# Shaping a minibinder against a sheet-rich site on a Francisella protein

A site made mostly of β-strands poses a mixed chemical problem. Nonpolar side chains lie beside serines, histidines and backbone groups, so a binder must cover greasy surface without leaving buried polar atoms short of partners. The target here is the transthyretin/hydroxyisourate hydrolase domain-containing protein of Francisella philomiragia, and the binder is an 87-residue miniprotein.

Target sequence: MNLISCHILDSTFGKNASEIRVTLRSLNDNEQIFVTNATSDGRIKESFESQENQLFELNIASNDFLKECSNMDFSIIPDIPIKFMTKKQNSHYHFSVVFSPSSYSVISVVSDL

Starting binder: SPGSFLSQKADEDEKKITVGGKEYRLPNKKALAREFKKVAKEFLKEEFKMIKREVKGRPDSKKVLRKVKEFFRRAVEEGVEIIRRSR

A model of the two together, with the target as the first chain:
């Protein structure tokens, strides 16, 4: 049992990305693990199962957010893909994400619980 | 990216092992948290410069930059907490 958590900021306006859509997909079998919307604080927290060395992609629907919530329709970044691999010794995967129409930055931290 | 690394379960001490007559130190969570904090702060300092350039001249730039700085501080703090909670 793993935990994935995320905190997401739209740096264009200095706002937590409230209700931004986040998807986790297993790349090994192309299975969608979950689809969720961030809280009003731009956070997600979800449990998921994995095998050792399983490959996942966390996808953050940043362009949809910018179109719908910031009335911006000119981003060159359609979404933010964060690919990661699970390891036996890790059970918590945390991503802090800041984005704009033209860039994004990610800080990841992993640990056991 | 500064956050991905192995941690060893050694709460109050750092273990040493001997291989081929040489002594090696295994990383511990205190050392990992300190290194994460150092690297993350340096990375975020550069990211802050980029964001500052993007919002330069806007009437709301001070408010935006204050929120970005707060977010970066929180990201570092949460990363340190996650590392310290690890076994």
């Amino acid at each position: 049992m793993n935990l994935i958590s995320c905190h997401i900021l739209d740096s264009t306006f200095g706002k937590n990305a409230s209700e931004i859509r986040v998807t986790l997909r297993s790349l090994n079998d192309n299975e969608q693990i979950f689809v969720t919307n961030a809280t009003s604080d731009g956070r997600i927290k979800e449990s998921f199962e994995s095998q050792e060395n399983q490959l996942f992609e966390l996808n953050i629907a940043s362009n949809d957010f910018l179109k719908e919530c910031s009335n911006m329709d000119f981003s060159i970044i359609p979404d933010i893909p964060i690919k990661f691999m699970t390891k036996k010794q890790n059970s918590h995967y945390h991503f802090s994400v800041v984005f704009s129409p033209s860039s994004y930055s990610v800080i990841s931290v992993v640990s056991d619980l | 990216s500064p956050g991905s690394f192995l941690s060893q379960k050694a709460d109050e001490d750092e273990k040493k092992i001997t291989v081929g007559g040489k002594e090696y130190r295994l990383p511990n969570k205190k050392a990992l948290a300190r290194e994460f904090k150092k690297v993350a702060k340096e990375f975020l300092k550069e990211e802050f410069k980029m964001i500052k350039r993007e919002v330069k001249g806007r009437p709301d730039s001070k408010k935006v930059l204050r929120k970005v700085k707060e977010f970066f501080r929180r990201a570092v703090e949460e990363g340190v907490e996650i590392i310290r909670r690890s076994r």

All structures here are computer models, and every effect on binding is predicted from them rather than measured. Each mutant is made from the running best and compared with it, beginning with the starting binder.

## 1. F71L

F71L is predicted to be harmful. Phe71, on the binder's second helix, rests against the target's strand residues His7, Ile8, Leu9 and Val97. With leucine there, the binder cannot be placed reliably. Leucine is still hydrophobic, so the loss probably reflects the missing breadth of the aromatic ring.

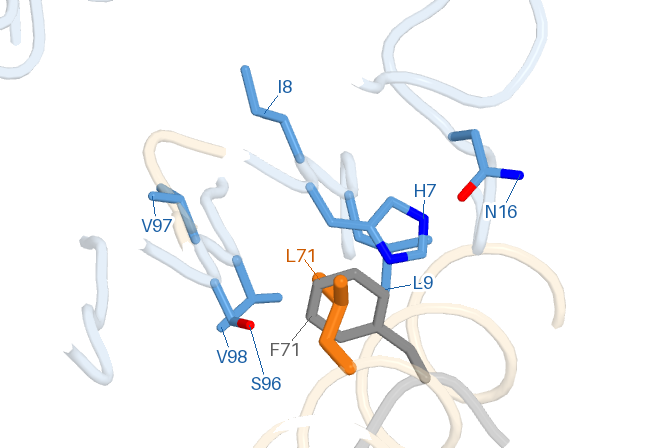
F71L laid onto the earlier pose, with the old side chain gray, the new one orange, and target residues including His7, Leu9 and Val97 blue. Only one of the repeated predictions is pictured each time, with dashes for its possible hydrogen bonds; a bond that most other predictions lack is treated as absent in the text.

## 2. V64I

The predicted effect of V64I is neutral. Val64, in the binder's second helix, touches target Phe13, and isoleucine reaches target Gly14 as well. The extra carbon fits but brings no evident benefit, so valine stays.

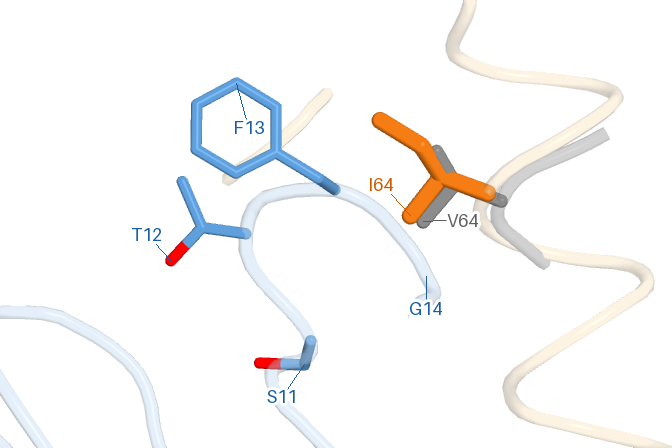
V64I beside target Ser11, Thr12, Phe13 and Gly14.

## 3. G3S

G3S is predicted to be harmless. Gly3, in the binder's first strand, only grazes target Ser108, and serine finds no lasting partner for its hydroxyl. The running best is unchanged.

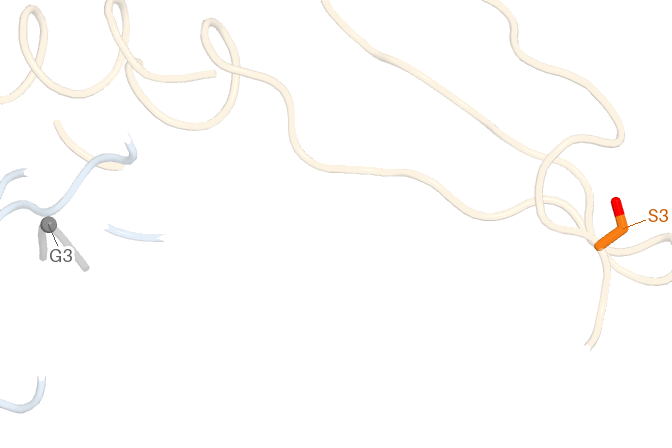
G3S, with the old binder laid onto the new pose and no target residue close enough to draw.

## 4. F71N

For F71N, the predicted effect is negative. A small polar amide replaces the ring that covers target His7, Ile8, Leu9 and Val97, and no dependable pose emerges. Together with the leucine result, this suggests that the patch needs a large nonpolar partner.

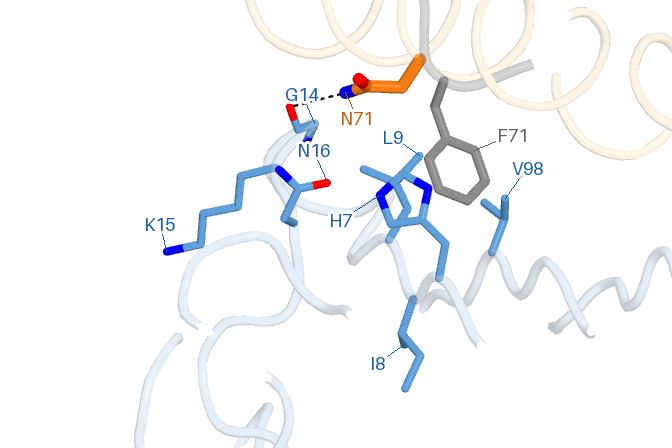
F71N near target His7, Ile8, Leu9 and Val98.

## 5. F5K

F5K makes no appreciable difference to the prediction. Phe5, in the binder's first strand, merely brushes target Val110, while lysine holds no persistent contact. Binder Phe71 also loses its contact with target Ile8, at no apparent cost. Phenylalanine is retained.

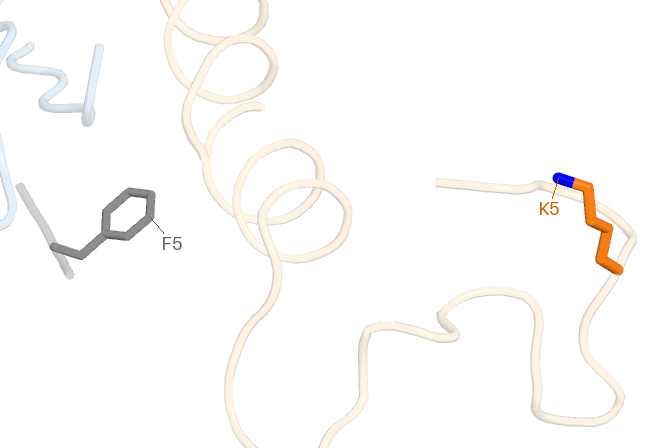
F5K, with the old binder overlaid on the new pose and no target residue within drawing range.

## 6. S86A

The substitution S86A is predicted to be harmless. Ser86, in the binder's closing loop, lies against target Ser111 and Asp112, and alanine keeps only the latter. The hydroxyl seems dispensable, but removing it gains nothing, so serine remains.

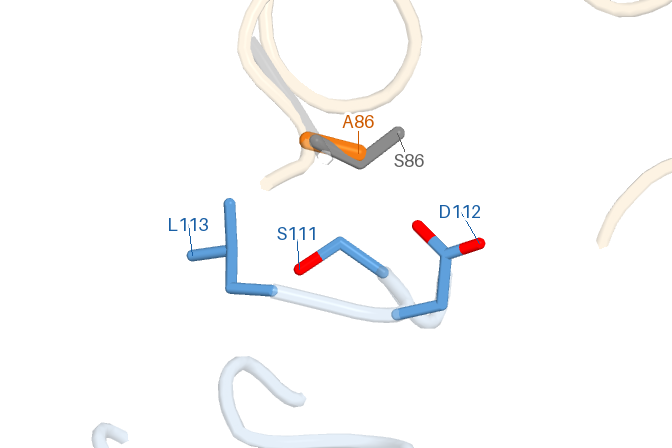
S86A alongside target Ser111, Asp112 and Leu113.

## 7. V68M

V68M has a negative predicted effect. From the second helix, binder Val68 nestles against target Leu9 and Ser11, whereas the methionine mutant has no trustworthy placement. The longer side chain may not fit where the helix approaches the target closely.

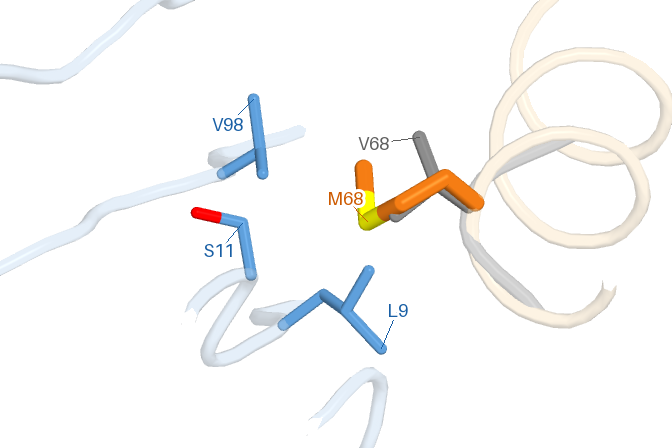
V68M with target Leu9, Ser11 and Val98.

## 8. E78H

With E78H, the predicted effect is neutral. Glu78, on the binder's second helix, forms a salt bridge with target Arg43. Histidine instead hydrogen-bonds to target Ser103, but the binder sits differently, so the result says little about the salt bridge's own worth. Glutamate stays.

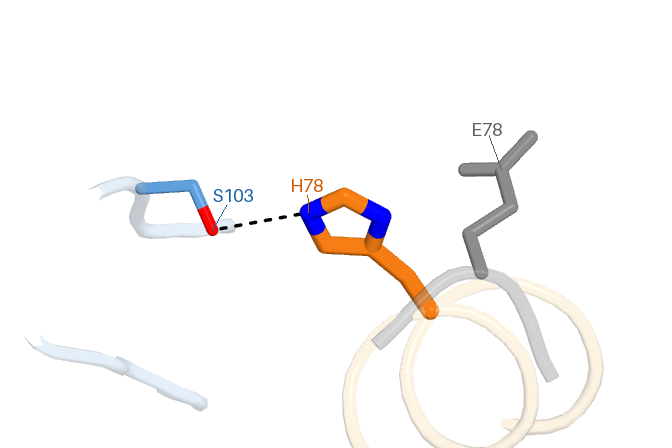
E78H near target Ser103, with the old binder laid onto the new pose.

## 9. I82Y

I82Y is predicted to be harmful. Binder Ile82, late in the second helix, fits against target His92, His94 and Val109. Tyrosine leaves the binder's placement uncertain, plausibly because its rigid ring is too bulky for that space.

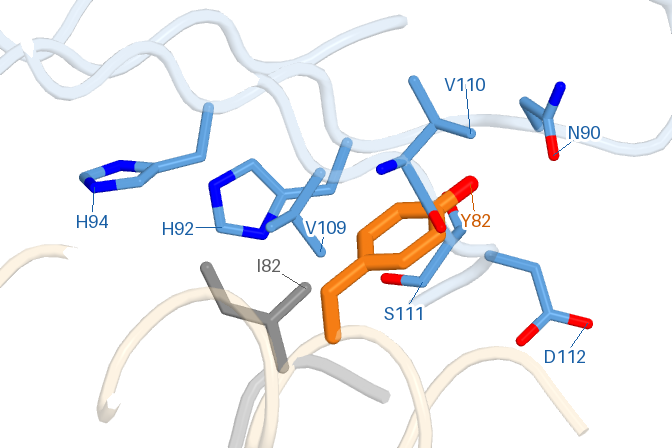
I82Y laid onto the earlier pose, near target His92, His94, Val109 and Ser111.

## 10. R85H

R85H comes out neutral in the prediction. Arg85, at the end of the binder's second helix, hydrogen-bonds to target His92, and the shorter histidine loses that link. Meanwhile, binder Arg87 gains a bond between its backbone and that of target Asp112, which may compensate. The substitution is not kept.

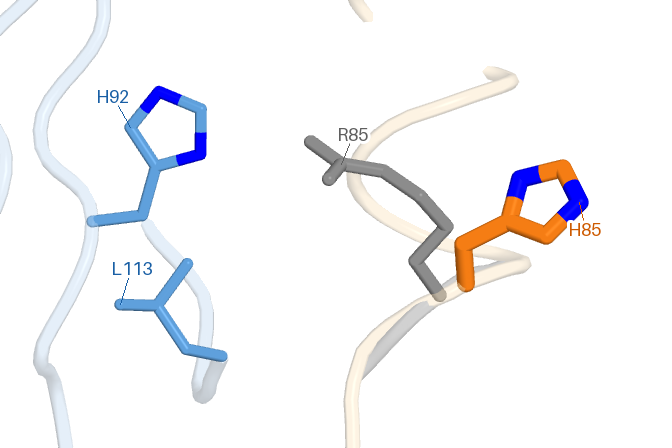
R85H with target His92 and Leu113.

## 11. E12K

The charge reversal E12K is predicted to be harmless. Neither glutamate nor lysine at this binder loop position touches the target consistently, which probably explains the indifference. The running best stands.

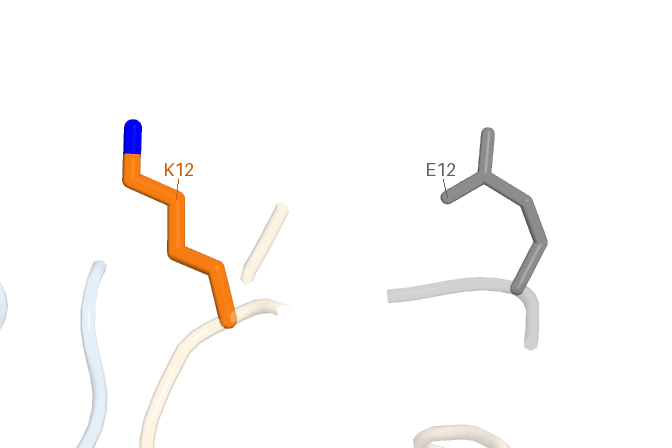
E12K, with the old binder superimposed on the new pose and no target residue near enough to show.

## 12. V64L

The predicted effect of V64L is negative. Binder Val64 leans on target Phe13, but leucine yields no reliable pose. Since the equally large isoleucine is tolerated, shape is the likely cause: valine and isoleucine branch next to the backbone, while leucine branches farther out.

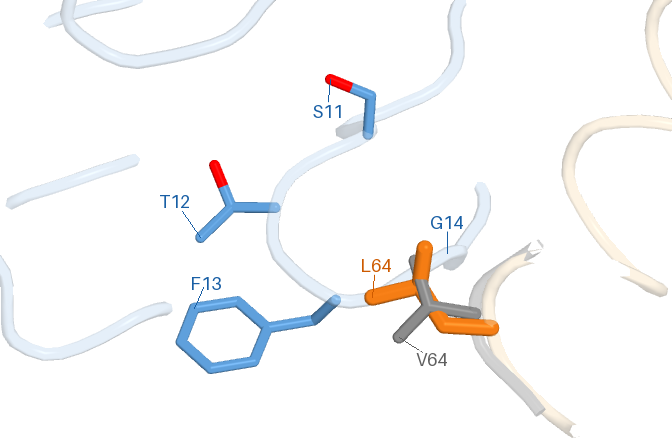
V64L beside target Ser11, Thr12, Phe13 and Gly14.

## 13. S1T

S1T has a neutral predicted effect. The binder's first residue makes no sustained target contact as serine or threonine, so the added methyl group appears to have nothing to cover. Serine is kept.

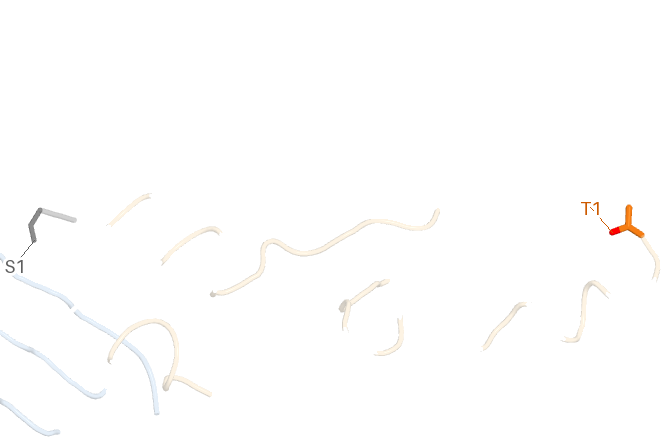
S1T, with the old binder laid onto the new pose and no target residue in drawing range.

## 14. M50R

M50R is predicted to be strongly helpful. Met50, on the binder's first helix, has no stable contact with the target, whereas arginine hydrogen-bonds to target Ser103. A long side chain tipped with hydrogen-bond donors seems well suited to this serine-rich stretch. This mutant becomes the running best.

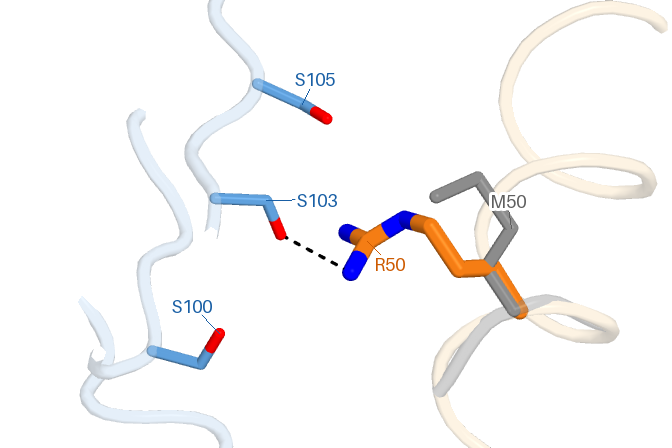
M50R with target Ser100, Ser103 and Ser105.

## 15. V64M

Added to M50R, V64M is predicted to be harmful. Methionine touches target Phe13 just as valine does, so the contacts do not explain the decline. Like leucine, however, it lacks a branch next to the backbone, which fits a preference for β-branched shapes here.

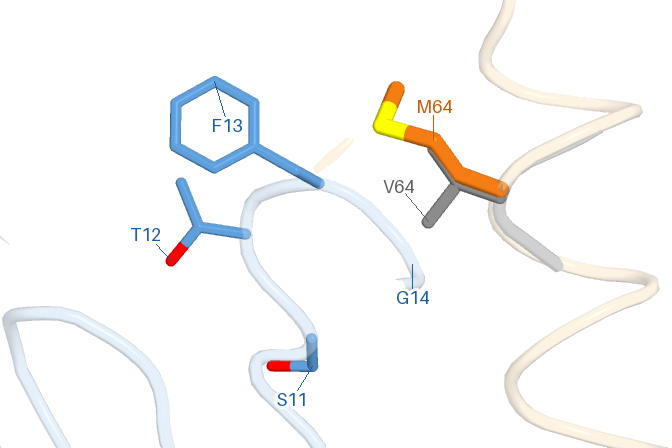
V64M beside target Ser11, Thr12, Phe13 and Gly14.

## 16. I82Q

For I82Q, the predicted effect is positive. Isoleucine offers target His92, His94 and Val109 only a nonpolar surface. Glutamine gives up His94, but hydrogen-bonds to the target backbone at His92 and Val109 and to the side chains of His92 and Ser111, while packing against those residues. Elsewhere, binder Glu54 gains a hydrogen bond to target Ser100.

A slim, flexible amide can probably satisfy polar groups in a space that tyrosine would crowd. I82Q joins M50R in the running best.

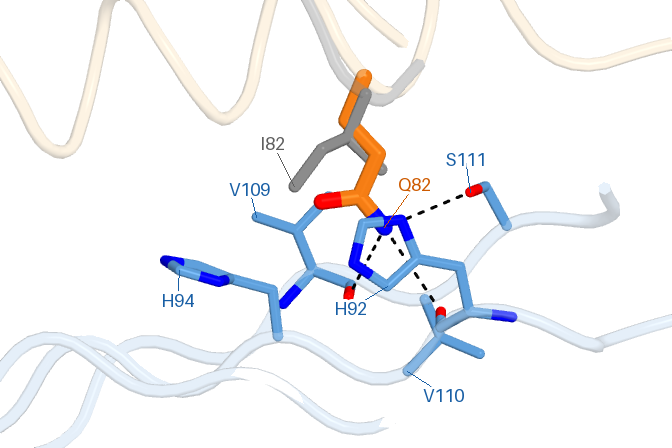
I82Q among target His92, His94, Val109, Val110 and Ser111.

## 17. Q8V

Q8V has a large positive predicted effect. Gln8, in the binder's first strand, has no regular target partner. Valine lies against target Val109, and its backbone hydrogen-bonds to the backbones of target Ser108 and Val110. Other binder residues engage too: Pro2 meets target Tyr104, Ala10 pairs its backbone with that of target Asp112, and Asp11 hydrogen-bonds to target Asn90.

Valine favors an extended conformation, so it may help the whole segment line up along the target's strand. The substitution is carried forward.

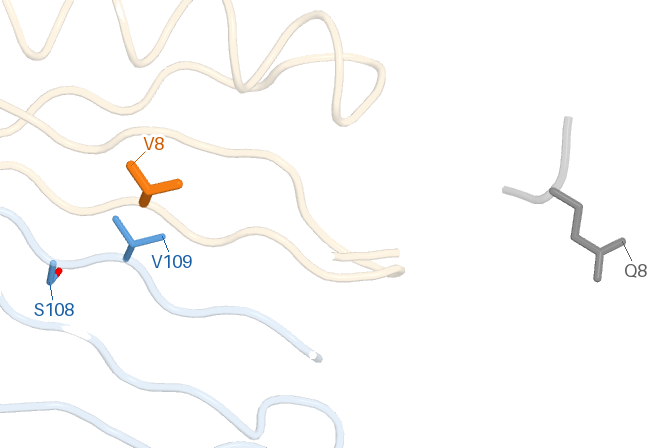
Q8V near target Ser108 and Val109, with the old binder laid onto the new pose.

## The resulting design

The best design overall is M50R+I82Q+Q8V. Its predicted effect relative to the start is strongly positive, and its interface is modelled with confidence.

Final sequence: SPGSFLSVKADEDEKKITVGGKEYRLPNKKALAREFKKVAKEFLKEEFKRIKREVKGRPDSKKVLRKVKEFFRRAVEEGVEQIRRSR

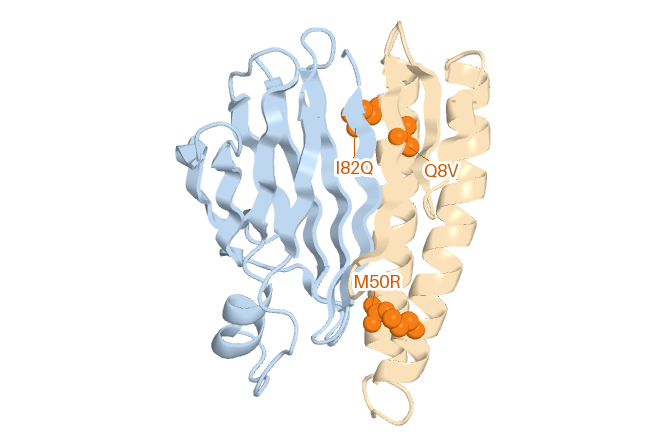
The whole final complex, with the target pale blue, the binder pale orange and the side chains of M50R+I82Q+Q8V as orange spheres.

## What this target wants from a binder

The predictions favor a binder strand paired, backbone to backbone, with the target from Tyr104 to Asp112. Binder Pro2, Ser4, Leu6, Val8 and Ala10 supply that pairing, with valine preferred over glutamine at position 8. The neutral results at binder positions 3, 5 and 12 predate Q8V and may no longer hold, especially as binder Phe5 now covers target Ile82, Tyr104 and Val106.

They also favor closely fitted nonpolar side chains on the binder's second helix: an aromatic ring at 71, compact valine at 68, and valine or isoleucine at 64. Binder Phe36, Phe43 and Leu44 cover target Ile107, although no mutant tests them.

Around this core, the models prefer long polar side chains: binder Arg50 and Glu54 reaching the target's serines at 100, 102 and 103, and binder Gln82 bridging target His92, Val109 and Ser111. The choices predicted to weaken binding are smaller side chains at binder position 71, methionine at 68, leucine or methionine at 64, and bulky tyrosine at 82.